User: What chemical problem does this site pose? The target is a polymerase nucleotidyl transferase domain-containing protein from Verrucomicrobiota, possibly just one domain of it, and the binder is a nanobody.

Target sequence: MHRTHHNRRRPRANRRLPLRLWHPDVPGPLWNGTKRVRSKQISAYCRVVARESQPQRIILFGSYAAGSATPESDVDLIVVMPFQGSPTDQVVKIRGRAEAPFPMDLLVWKPGRMRRQDSFTRSVLREGKVMYEARHA

Starting nanobody: QVQLVETGGGLVQPGGSLKLSCAASGSLSSFPFVGWYRQAPGKQRELVATMYKRSLAFSEDSVKGRFTISRDNAKNTVYLQMNSLKPEDTAVYYCNAGPDPDPDDGYWGQGTQVTVSS

The predicted pose of the binder on its target:
Amino acid sequence: MHRTHHNRRRPRANRRLPLRLWHPDVPGPLWNGTKRVRSKQISAYCRVVARESQPQRIILFGSYAAGSATPESDVDLIVVMPFQGSPTDQVVKIRGRAEAPFPMDLLVWKPGRMRRQDSFTRSVLREGKVMYEARHA
Amino acid sequence: QVQLVETGGGLVQPGGSLKLSCAASGSLSSFPFVGWYRQAPGKQRELVATMYKRSLAFSEDSVKGRFTISRDNAKNTVYLQMNSLKPEDTAVYYCNAGPDPDPDDGYWGQGTQVTVSS
Repeated sequence: MHRTHHNRRRPRANRRLPLRLWHPDVPGPLWNGTKRVRSKQISAYCRVVARESQPQRIILFGSYAAGSATPESDVDLIVVMPFQGSPTDQVVKIRGRAEAPFPMDLLVWKPGRMRRQDSFTRSVLREGKVMYEARHA
Repeated sequence: QVQLVETGGGLVQPGGSLKLSCAASGSLSSFPFVGWYRQAPGKQRELVATMYKRSLAFSEDSVKGRFTISRDNAKNTVYLQMNSLKPEDTAVYYCNAGPDPDPDDGYWGQGTQVTVSS
């Protein structure tokens, strides 16, 4: 076993999956469900997503954006960014880089999706809260 | 894999009502989006109504106030209540369920015909 001074000479493979950017220690306290998620927890999570995935925008929608959330509500977020492949695969990548410390549902949209005229998109754009927006986009 | 089957279509007079059903062979709770689409002869398929999870339901402008989407998780079924039907509502109606509001990422049913005619 040992070796005494070790540090970090090769920990990349045995501690991480190949594409893991990993996780600085994301504080992920146990979610107990007795209170709704606080807005500063949501904002902190959005900052981690912004750092790790570099989206163009993050939008909060659903009950937390409307002010009607309960302890049973999930946080609903949309991450707007370019990506290839399926939206489901991209959600998996974002979640793998930013573990949510509360119940959350995540959608990812390509930037062009924002221009659709369907009622769901209009509701998100009208009633959602922009939690992050890249300054250069 | 999920199979979707629409039922409840038929012939109805203008001003009448129908309720369409979409039964899923797998759990619909795995799909945050469910929706109804329609395609009239010679036209492109268009979105009619969509529902995100159990809380956000929308009817598109062409049917707003007349059509309502809902779901029954115990029966694994999505519904479209259609009221005040007009001849221009005549179409094949399709159910879609998927992870995203883009229907190309979801599963489709085979469709059910609705005909509104005097």

Model: The binder has to cover greasy side chains while accommodating charges of both signs. The target presents hydrophobic F61, L107 and F120, acidic D76 and D105, and basic R113, R116 and R122. Burying a charge costs it its surrounding water, usually a penalty unless a polar partner compensates.

All structures and binding effects here are computed, not measured. Numbering runs sequentially along each chain, without an antibody scheme, and every substitution is in the binder.

User: Does the S30R variant bind less well than the starting design?

Model: No, it is predicted to bind about as well. Binder S30, in CDR1, has no steady contact, and arginine only grazes target W22. The position seems too peripheral to matter much, and the starting design remains the running best.

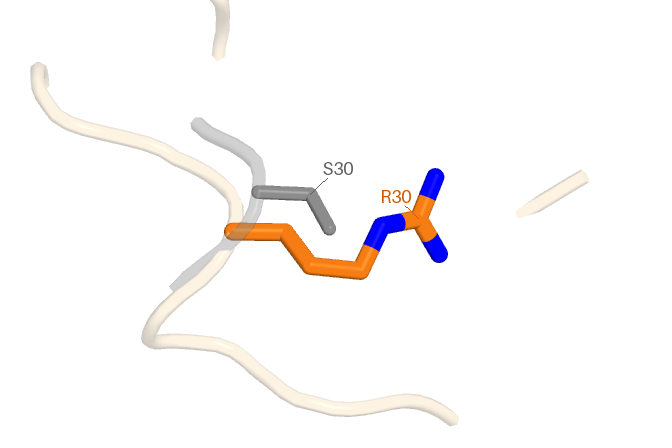
S30R, with no target residue near enough to draw; close-ups show the old side chain in gray, the new in orange and target residues in blue. Each close-up shows one of several predicted models, with close polar atoms joined by dashes; the text counts only contacts that most of the models share.

User: Is D102Y an upgrade over the running best?

Model: No, it is a large predicted downgrade. Binder D102, in CDR3, forms a salt bridge with target R116. Tyrosine cannot supply that negative charge, which may be why the variant has no reliable docked position. Aspartate stays.

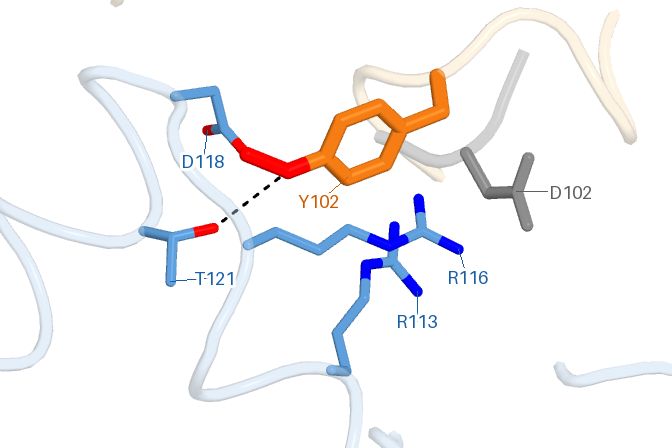
D102Y with target R113, R116, D118 and T121.

User: Does the F58V variant hold on more tightly?

Model: Seemingly not; its predicted grip loosens sharply. Binder F58, in CDR2, lies against target S119, F120 and S123 on a helix. With valine, the complex cannot be placed with confidence. Valine is hydrophobic too, but probably too short to cover that surface.

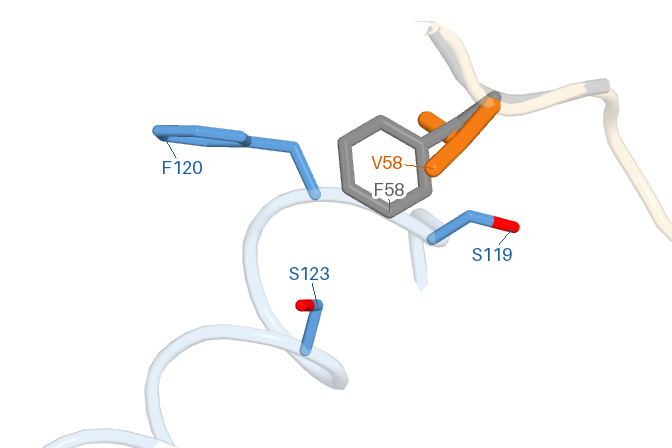
F58V, laid onto the earlier design's pose, with target S119, F120 and S123.

User: With Y52R, does the binder become less sticky?

Model: Yes, far less sticky in the prediction. Binder Y52, in CDR2, rests against target F61, D76 and F120 and hydrogen bonds to D76. Arginine could in principle pair with that aspartate, yet no dependable arrangement emerges. A flexible, charged chain is probably a poor replacement for a ring beside two phenylalanines.

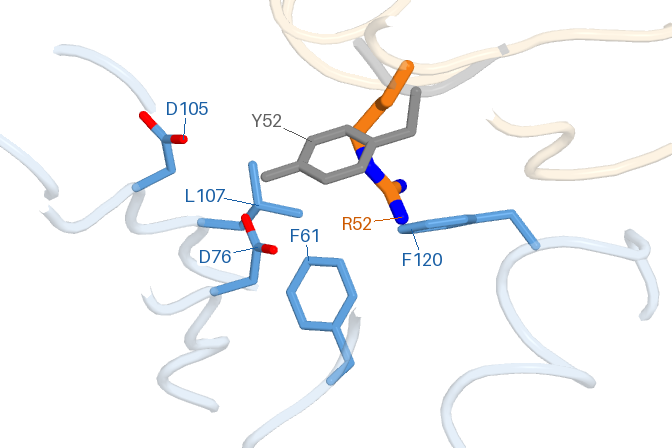
Y52R, laid onto the earlier design's pose, with target F61, D76, D105, L107 and F120.

User: How would binding shift with Y52W?

Model: It would probably not shift. Tryptophan keeps tyrosine's contacts, including the hydrogen bond, and also reaches target D105 and L107. Meanwhile binder D100 leaves target P87 for a hydrogen bond to W109 and a salt bridge with R113. Another aromatic donor appears acceptable, but the added contacts bring no clear gain, so tyrosine stays.

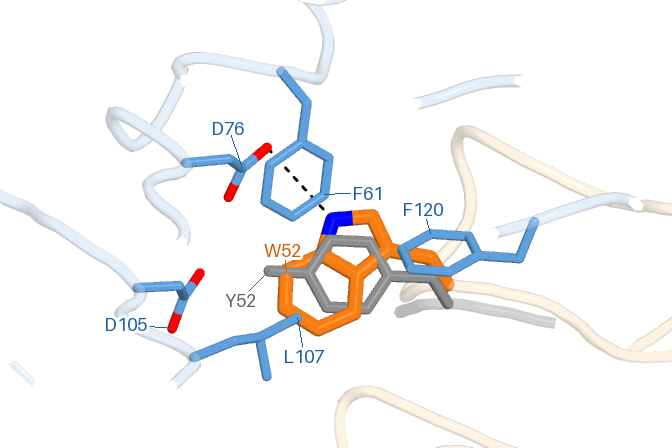
Y52W with target F61, D76, D105, L107 and F120.

User: Does the S59E variant bind less well than the running best?

Model: Yes, it is predicted to bind much less well. Binder S59, in CDR2, only brushes target S119, yet with glutamate the docking becomes uncertain. So light a contact does not explain the loss. Extra bulk, or another acid beside binder E60 and D61, may be unwelcome.

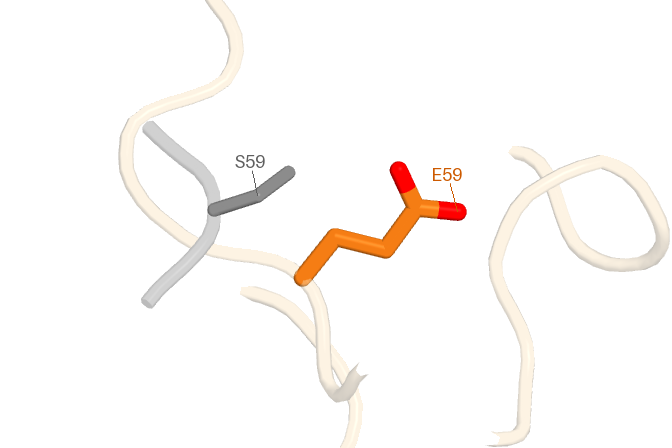
S59E, with no target residue near enough to draw.

User: Is F58S an upgrade?

Model: No, the prediction is a steep downgrade. Serine replaces the ring lying against target S119, F120 and S123, and no convincing complex forms. Since a small polar residue and a small greasy one both fare badly, the ring's broad surface is likely what counts.

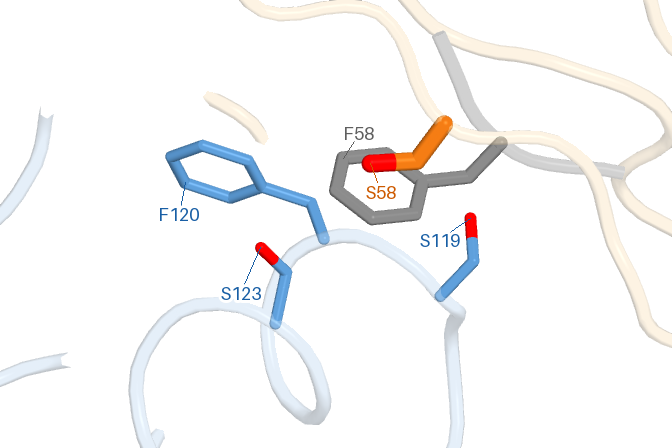
F58S, laid onto the earlier design's pose, with target S119, F120 and S123.

User: Does the T50M variant grip the target more tightly?

Model: Seemingly not; the modelled grip is far looser. Binder T50, in CDR2, hardly reaches target F120, whereas methionine presses against it. However, binder E60 loses contact with target D118, and the binder's D100 and D105 both leave target P87. The longer side chain may prop the surfaces apart. The starting design is still the running best.

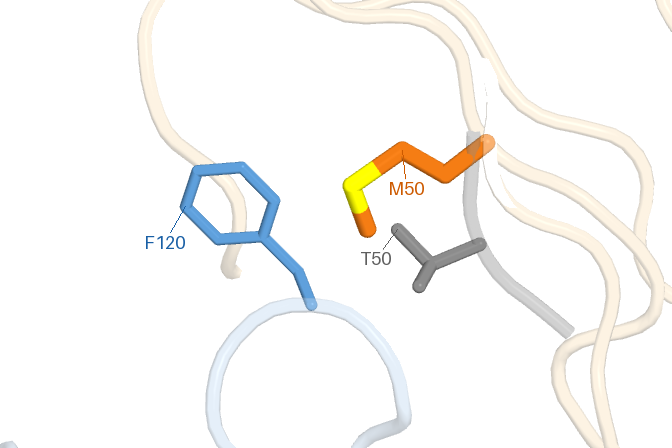
T50M with target F120.

User: With D102E, does the binder become less sticky?

Model: No, it is predicted to become stickier. Glutamate keeps the salt bridge to target R116 and also packs against that side chain. The binder shifts position: its P32 meets target L107, and its D100 trades target P87 for salt bridges with R113 and R116, while its P101 stops packing against target R113 and F120.

The same charge on a longer arm plausibly lets CDR3 sit better against the arginines. This variant becomes the running best.

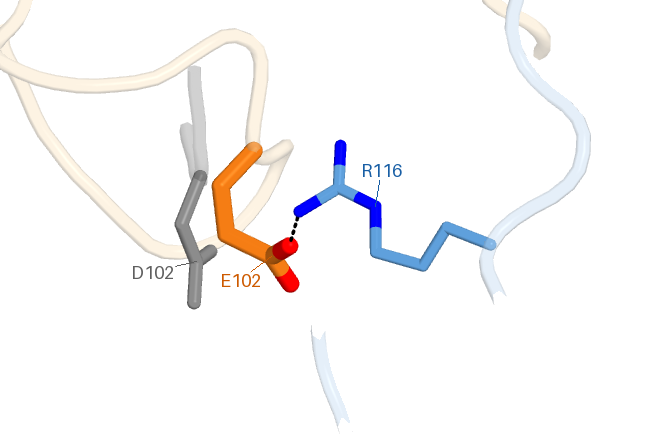
D102E with target R116.

User: How would binding change if the binder took on P32I?

Model: It would probably stay about the same. Proline and isoleucine at this CDR1 position both contact target L107, and binder E60 loses a hydrogen bond to target S119. One nonpolar contact seems simply to replace another, so the substitution is not kept.

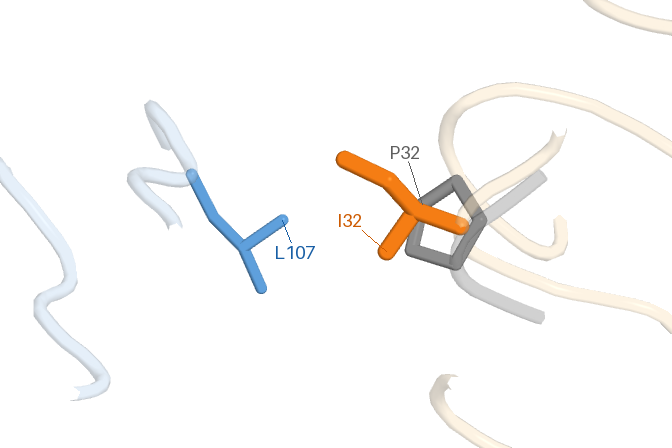
P32I with target L107.

User: Does the S59Y variant bind less well than the running best?

Model: Yes, far less well by prediction. In the running best, binder S59 makes a backbone hydrogen bond to target S119, which tyrosine only skims. Binder Y52 loses target F120, and binder P32 loses target L107.

Some changes look helpful: binder E60 pairs with target R122, binder K64 moves away from that like charge, and binder P101 regains target F120. They apparently cannot compensate. Together with S59E, this suggests that larger residues disturb how CDR2 sits.

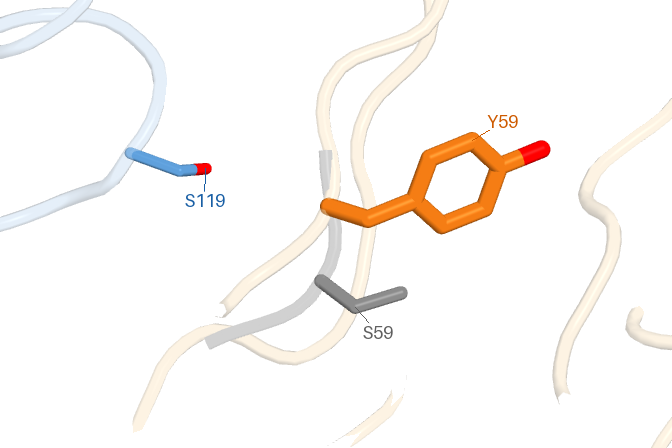
S59Y with target S119.

User: Is K53N an upgrade over the running best?

Model: No, it is a predicted sideways move. Binder K53, in CDR2, forms salt bridges with target D76 and D105 and packs against the latter. Asparagine offers a hydrogen bond to target D105 instead, while binder P99 gains contact with target P87. The salt bridges may be worth little once the cost of shedding water is paid. Lysine stays.

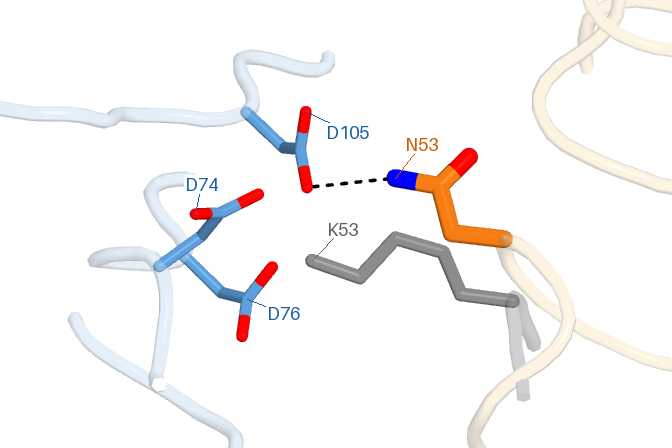
K53N with target D74, D76 and D105.

User: Does the K53H variant hold on more tightly?

Model: Seemingly not; its predicted grip stays similar. Histidine rests against target D105 without either salt bridge. This supports the inference that position 53 does not need a positive charge, and the running best is unchanged.

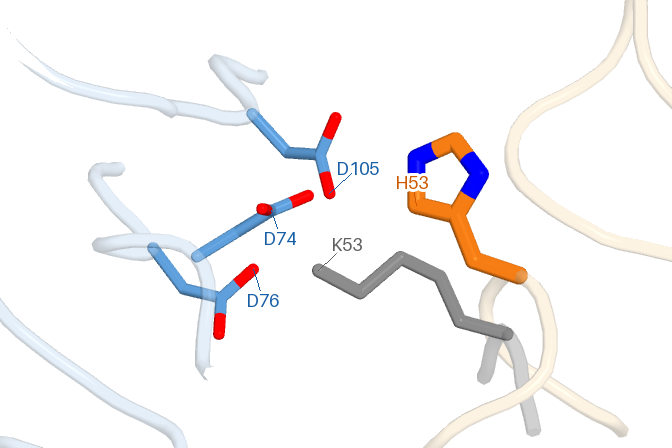
K53H with target D74, D76 and D105.

User: With Y52N, does the binder lose stickiness?

Model: Yes, it is predicted to lose a great deal. In the running best, binder Y52 touches target F61, D76, L107 and F120 and hydrogen bonds to D76. Asparagine can donate hydrogen bonds too, but the variant finds no trustworthy placement. Of the residues tried, only tyrosine and tryptophan serve here, suggesting that an aromatic ring is needed.

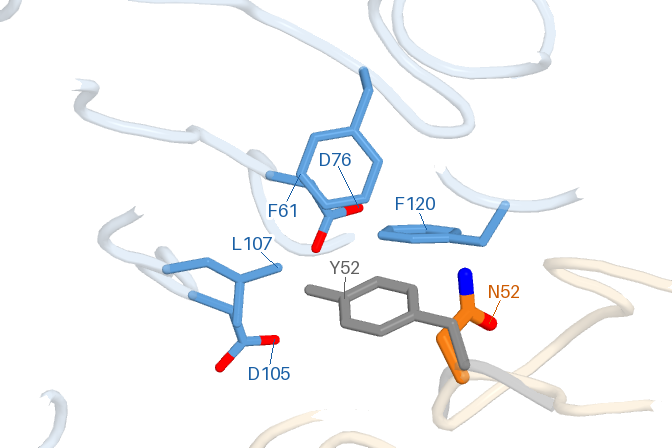
Y52N, laid onto the earlier design's pose, with target F61, D76, D105, L107 and F120.

User: How would binding shift with P101D?

Model: It would probably strengthen. Binder P101, in CDR3, contacts target R116 through a backbone hydrogen bond. Aspartate brings a hydrogen bond to target W109 and a salt bridge with R113. Binder D100 gives up both of its salt bridges, and binder P32 leaves target L107.

Position 101 may simply be a better place from which to present an acid to this patch. The substitution joins D102E in the running best.

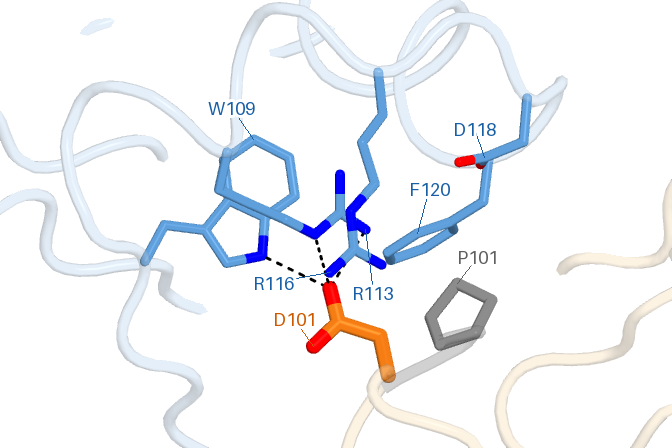
P101D with target W109, R113, R116, D118 and F120.

User: Does the P32K variant bind less well than the running best?

Model: No, it is predicted to bind better. Binder P32 now has no steady contact, whereas lysine packs against target D105 and hydrogen bonds to the backbone of L106, on a strand. Its long, polar-tipped chain can likely reach a partner that neither proline nor isoleucine can satisfy. It is carried forward.

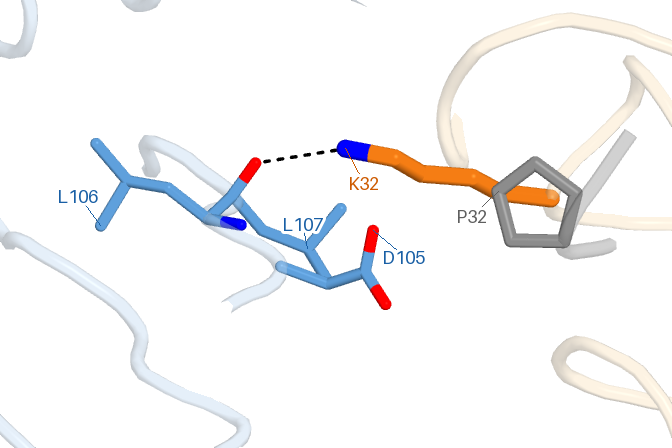
P32K with target D105, L106 and L107.

User: Which design is best overall, and what does this target want from a binder?

Model: The best is P32K/P101D/D102E, with a confidently modelled interface and far better predicted binding than the start.

Final nanobody: QVQLVETGGGLVQPGGSLKLSCAASGSLSSFKFVGWYRQAPGKQRELVATMYKRSLAFSEDSVKGRFTISRDNAKNTVYLQMNSLKPEDTAVYYCNAGPDDEPDDGYWGQGTQVTVSS

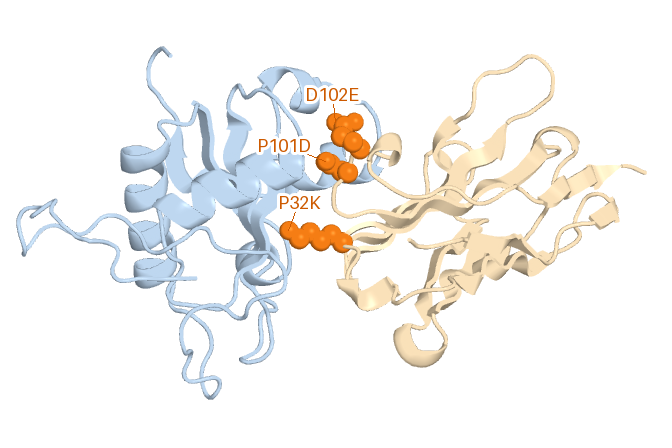
The whole final complex, with the target in pale blue, the binder in pale orange and the side chains that differ from the start as orange spheres.

The predictions favor an aromatic core with well-placed polar groups around it. Binder position 52 needs tyrosine or tryptophan to cover target F61, L107 and F120 while hydrogen bonding to D76. Binder F58 needs its ring against the helix bearing target F120. Binder F33 and L56 also contact the hydrophobic patch, though neither is tested.

Around that core, the predictions favor aspartate at binder 101 for target W109 and R113, glutamate at 102 for target R116, and lysine at 32 for the backbone of target L106. Binder positions 30 and 53 tolerate the alternatives tried.

They argue against shrinking binder F58, putting nonaromatic residues at 52, removing the acid at 102, or enlarging T50 and S59, where the small original side chains fare best.